Recognition of citrate lyase holo-[acyl-carrier protein] synthase by a minibinder

An arginine on one of the target's helices stands in the midst of this binding site, with leucines to one side and a pair of strand aspartates to the other. The target is citrate lyase holo-[acyl-carrier protein] synthase from Pseudomonadota, and the binder is a 72-residue miniprotein of four helices. Every structure and outcome described here is computed, and none is measured.

Target sequence: MKTKEVSLEEILAARDSRVERQQAALARWRLPLVSLTLVMPGPLKDSDTARFLLDEAIAEVDALCRDRGWVVRSFEAIRQPTGPEALYAVDTDAQTLKRALTGLEEQHALGRLWDMDVIDPVEGSLSRRSLGLESRRCLVCDEPGHACARSRAHPLPELMAAIKERVDGYRHRRAA

Starting binder sequence: QTEDSKRENSVSIIADALGGAPREVYEEIFDEFLRTQNEALSAAFLRSFFPDFSDANARLLYRHVMRRYRAQ

Backbone model:
């Protein structure tokens, strides 16, 4: 499948659609949601790499829910030019869910490329800070996020190279 | 719904649009949006982190983020 660069307007419209899907799911299930997206820089949001990254995230969330005995009431995967996404409704406590997913983001080799947002039916989106959790680490320099922010954002080619290296390394380890 | 949740949503819009930097960068950008509530100043601040992001897009992003934040 050919992939195309997307405009800011397309990204924002896709974000609006994502919020609409989240609101519909909250109204229907009245359960915490997991919104899976990718930390993908630049305008090329959909690619073979992006699809692989989201598929691996889905596999890990599914395994986590099975291991914890959490019932998944709803699951939706979205394929689109603005990047693949997924949405879960999970029958467990939202804070418990956020803590577990943050752990997955931190521990998994691909975890820095995943954005596993938890949306509570009452409180809305839960932040790491509100739960006393550490900020996300920088993809490129492996520093705590706030230290990297003080040195400013990395150039796009550097970010894309870091993503490729991380994915290639992960695939190599799985193949070994 | 909560102020923390509204902030989190606003920061995630910025992160989706720009991508690839630590979350603290997007938090700083949003905090500047709130502090100044000024399109031109906010766009300039954003572009100090992302100089290849056009002025027009930075202003568009500011307007979109602030509209959604105020509507929550």

In the starting model, the binder's first helix meets that arginine, R15, and the target loop around S125. Its fourth helix covers target L8 and L12, while its middle helices reach toward target R129 and R152. Each mutant is made from the current lead, initially this design.

The first mutant changes Q to P at position 1, D to E at 4, S to K at 12 and L to I at 61. It is predicted to bind better than the starting design and becomes the current lead. On the first helix, K12 replaces serine's hydrogen bond to target R15 with salt bridges to target D115 and D117. E4 keeps the hydrogen bond to target S127, I61 settles against target L8, and the terminal P1 only grazes target E123. Charge pairing is a plausible source of the gain, although no mutation is tested alone.

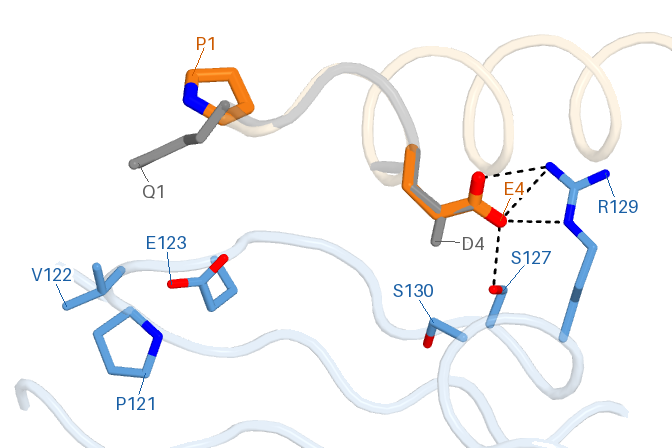
D to E at 4 and Q to P at 1 near target E123 and S127, with old side chains gray, new ones orange and target residues blue. Throughout, dashed lines are the polar contacts of just the one model drawn; the discussion ignores those that don't recur across predictions.

The next mutant changes K to Y at 12, F to Y at 49, H to L at 64 and R to M at 68. Its predicted binding trails far behind that of the current lead. No reliable bound arrangement emerges, so the new contacts are unknown. The replacements cannot form K12's salt bridges, or the hydrogen bond and salt bridge that H64 and R68 make with target D16. Losing these together may be the cause.

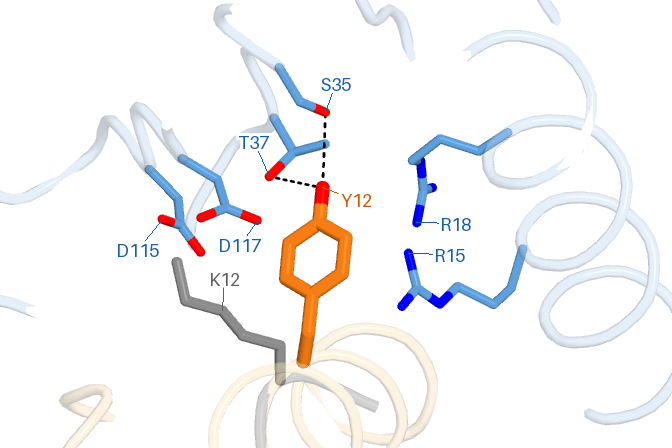
K to Y at 12, with target R15, R18, D115 and D117.

Changing I to V at 13, V to A at 25, F to I at 53 and R to Y at 68 is likely neutral for binding, and the current lead stays. V13 still rests on target R15, but A25 and I53 largely withdraw from target A149 and L8. Y68 trades the salt bridge with target D16 for packing on target V19, suggesting that this bridge is replaceable.

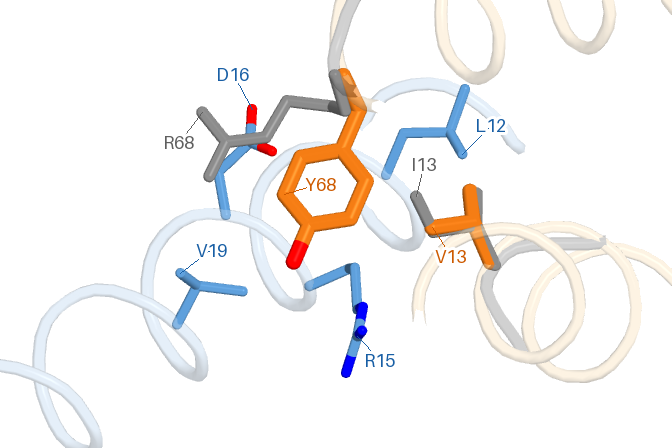
I to V at 13 and R to Y at 68, with target R15, D16 and V19.

If the binder takes on E to W at position 28, its engagement with the target will likely be preserved. This second-helix residue gives up a salt bridge with target R150 and lies against target A149 instead. The exchange appears even and is not carried forward.

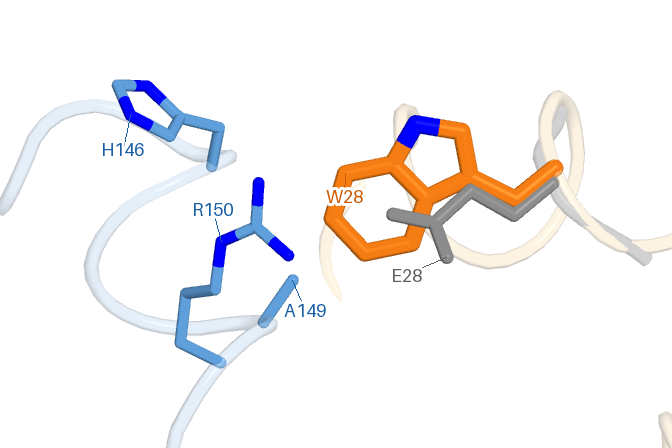
E to W at 28, with target H146, A149 and R150.

Another mutant changes G to F at 19, G to V at 20, F to M at 50 and N to Y at 57. It is predicted to bind far worse than the current lead. In the loop after the first helix, F19 spreads over target I11, P41, G42, P43 and K45, where glycine hardly made contact. V20 adds little, M50 leaves target A153, and Y57 stays on target L8. The binder shifts, losing the salt bridges from its K12 to target D117 and from its D16 to target R15. The added bulk may displace it, but no single mutation can be blamed.

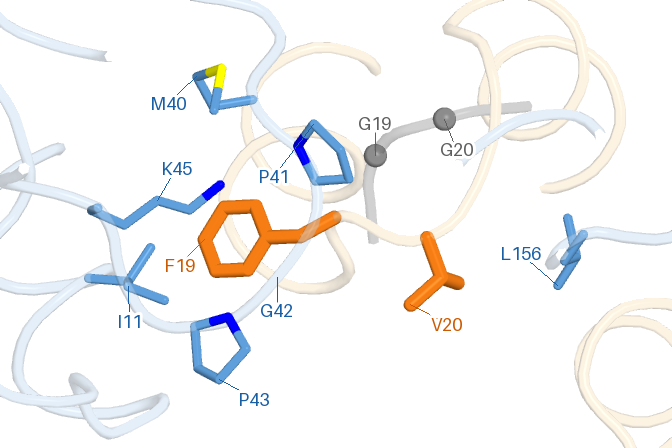
G to F at 19 and G to V at 20, with target I11, P41, G42 and K45.

With I to F at position 13, predicted binding falls behind that of the current lead. The ring keeps the contact with target R15 and adds target L12, but binder P22 and E24 lose their packing on target C148 and G145. Since valine was tolerated in an earlier combination, this first-helix position probably suits a smaller side chain.

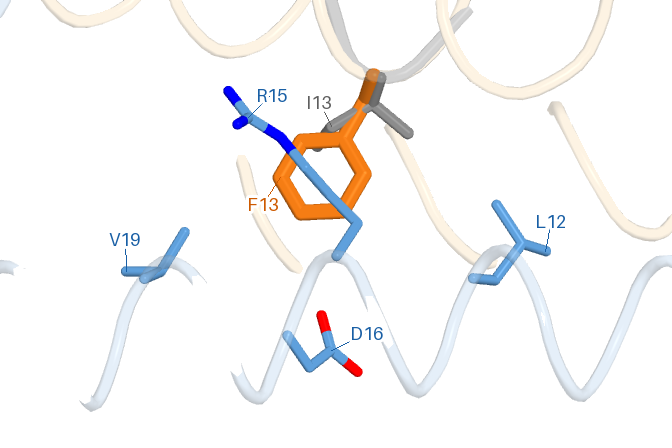
I to F at 13, with target L12, R15 and V19.

R to K at position 67 is likely beneficial for binding, and this mutant becomes the current lead. On the fourth helix, arginine only brushes target D16, and lysine has no persistent partner. The contacts do not explain the gain.

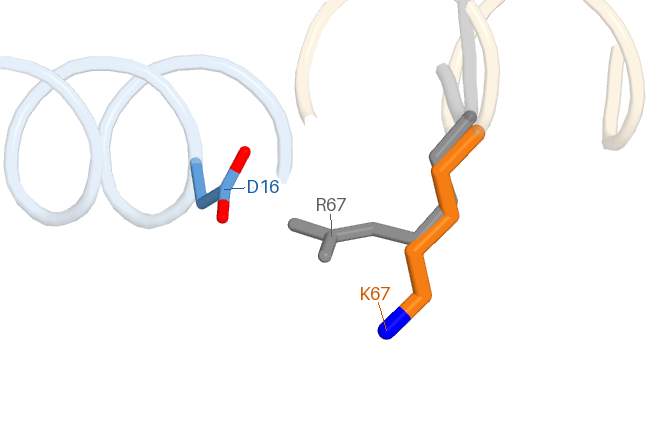
R to K at 67, with target D16.

With N to T at position 9, engagement will likely be impaired. Asparagine hydrogen-bonds from the first helix to target S125, whereas threonine scarcely reaches it. The shorter, branched side chain probably cannot place its polar group as well.

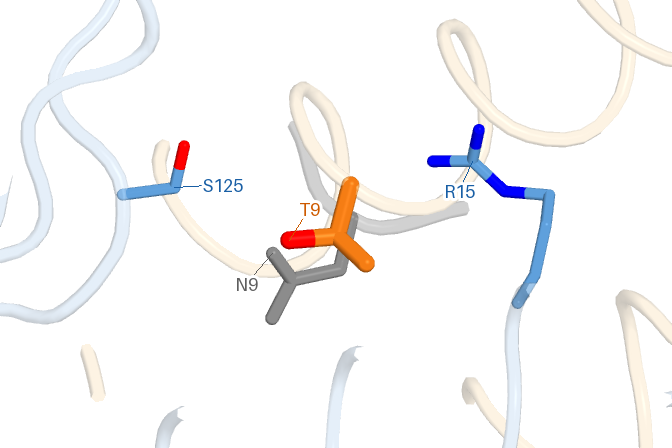
N to T at 9, with target R15 and S125.

The mutant with S to H at position 5 is predicted to bind far worse than the current lead. Serine, on the first helix, sits against target G124 and hydrogen-bonds to the backbone of target S125. Histidine keeps these contacts and adds target E123, but binder N9 switches its hydrogen bond from target S125 to R15. The ring may disturb a close fit between helix and loop.

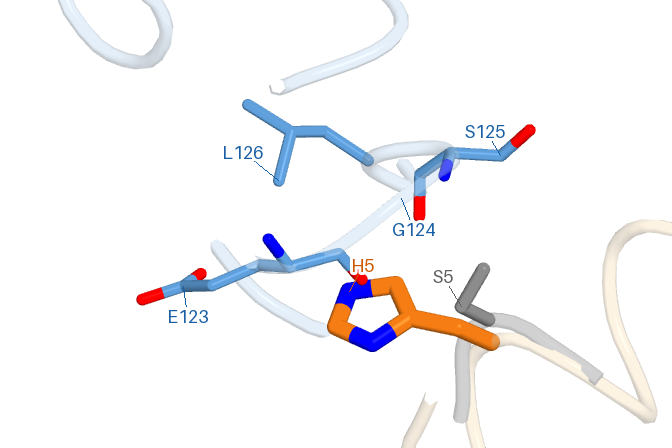
S to H at 5, with target E123, G124 and S125.

With S to Y at position 5, predicted binding also trails far behind the current lead. Tyrosine stays on target G124 but exchanges the backbone hydrogen bond for one to target Q23. Binder N9 again leaves target S125, while binder E4 and E8 lose contacts with target R129 and S127. Both results suggest that there is too little room for a ring.

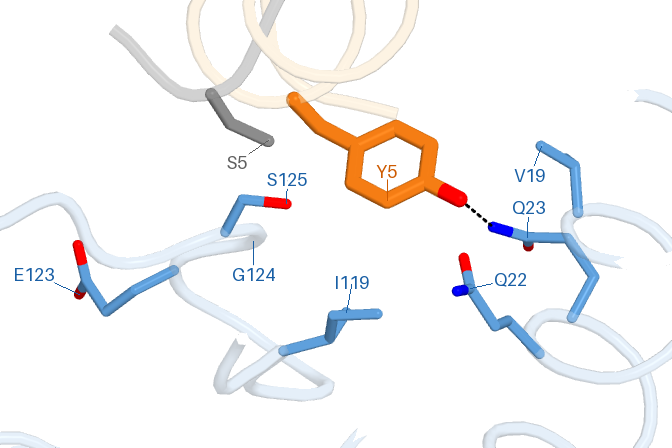
S to Y at 5, with target Q23, G124 and S125.

E to R at position 24 is likely neutral and is not retained. This second-helix glutamate hydrogen-bonds to target S135 and lies against target G145 and H146, while arginine merely skims target R150. A new backbone hydrogen bond between binder G20 and target H154 may compensate.

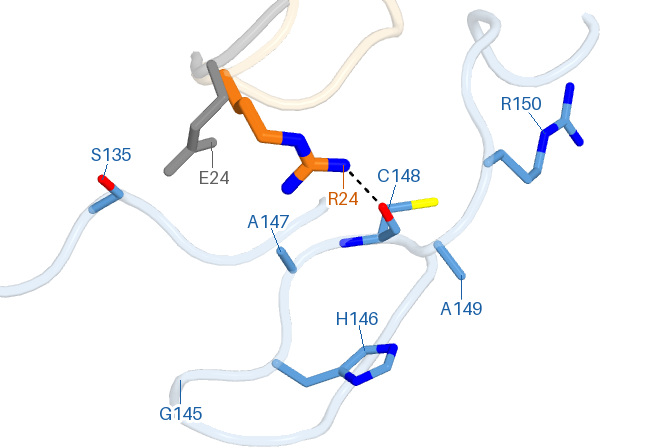
E to R at 24, with target S135, G145, H146 and R150.

If the binder takes on K to F at position 67, engagement will likely be preserved. Neither residue contacts the target consistently, and binder K12 loses its salt bridge to target D117 without evident cost. The current lead keeps lysine.

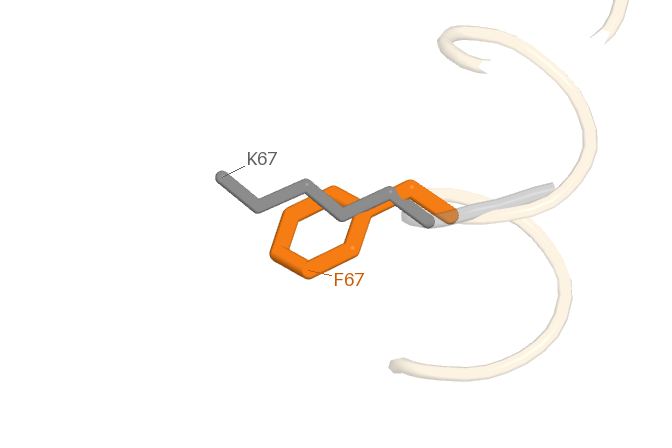
K to F at 67, with no target residue close enough to be drawn.

A further mutant changes S to D at 5, N to Q at 9, A to V at 21 and R to H at 68. It is predicted to bind worse than the current lead. D5 retains serine's contacts, and Q9 hydrogen-bonds to both target S125 and R15. V21 remains marginal, H68 forfeits the salt bridge to target D16, and binder F50 leaves target A153. Unlike the earlier tyrosine at 68, histidine finds no substitute packing, though the cause cannot be isolated.

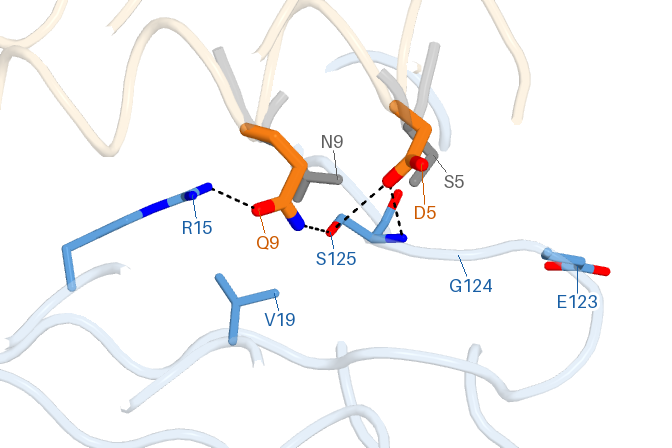
S to D at 5 and N to Q at 9, with target R15, G124 and S125.

With K to F at 12, P to T at 22, E to S at 28 and L to F at 60, predicted binding lags far behind the current lead. F12 cannot pair with target D115 and D117. T22 loses target C148, F60 loses target L12, and S28 remains out of contact. Binder E4 and S5 also lose their hydrogen bonds to the target loop. Removing the lysine is a reasonable suspect, but it is never tested alone.

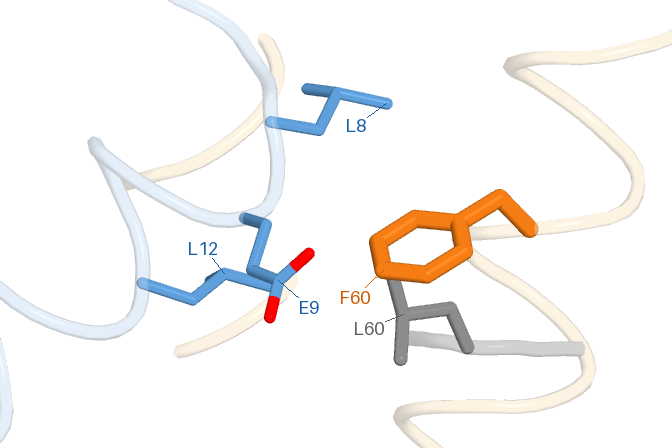
L to F at 60, with target L8, E9 and L12.

F to L at position 53 is likely neutral, leaving the current lead unchanged. Leucine in this loop loses the ring's contact with target L8, as isoleucine did. Binder N57, L60 and I61 probably cover that residue well enough.

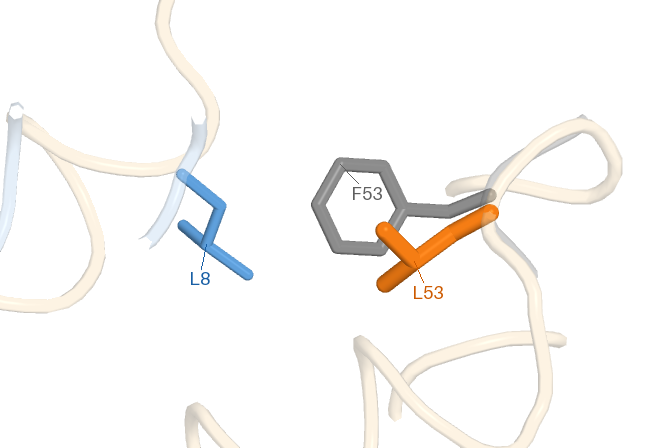
F to L at 53, with target L8.

If the binder takes on G to P at position 19, engagement will likely be enhanced, and this mutant becomes the current lead. Glycine only grazes target P41, whereas proline nestles against target V39, M40 and P41. Binder G20 gains a backbone hydrogen bond to target L139, although binder E4 loses a salt bridge to target R129. Proline probably supplies compact nonpolar contact while stiffening the loop.

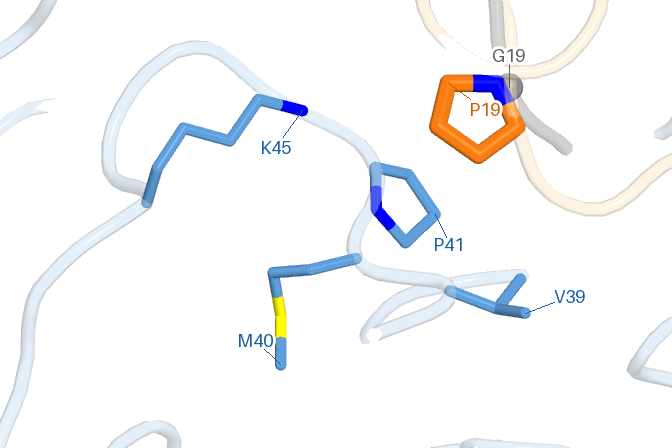
G to P at 19, with target V39, M40 and P41.

This is the best design overall, with a confidently modelled interface and far better predicted binding than the start. It carries P1, E4, K12, P19, I61 and K67.

Final binder sequence: PTEESKRENSVKIIADALPGAPREVYEEIFDEFLRTQNEALSAAFLRSFFPDFSDANARLIYRHVMKRYRAQ

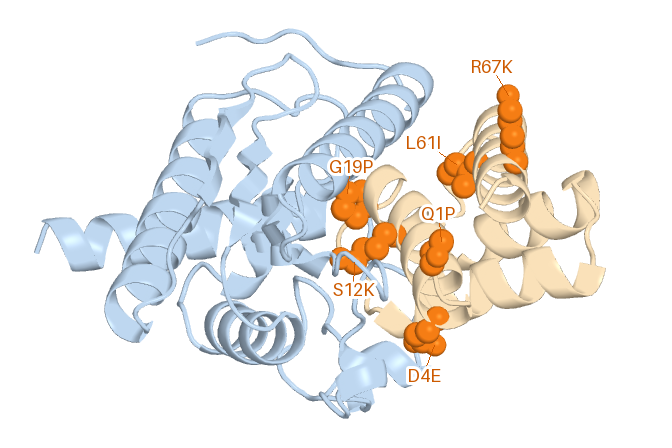
The whole final complex, with the target pale blue, the binder pale orange and side chains that differ from the start as orange spheres.

The predictions favor a binder whose first helix fits closely, with a small serine at 5 against target G124 and S125, asparagine at 9 bonding to target S125, and a modest aliphatic residue at 13 on target R15. The best model also matches charges, pairing binder K12 with target D115 and D117, and binder D16 with target R15 and R18, although neither pairing is tested alone. Proline at 19 suits the target's nonpolar loop, and aliphatic residues at 60 and 61 cover the target's helical leucines. Positions 24, 28 and 53 tolerate the replacements tried, as 67 tolerates phenylalanine. The predictions argue against rings at 5 and 13, threonine at 9 and, less certainly, aromatics at 12 or bulk at 19 and 20. On this surface, a side chain that touches more of the target is often predicted to bind less well.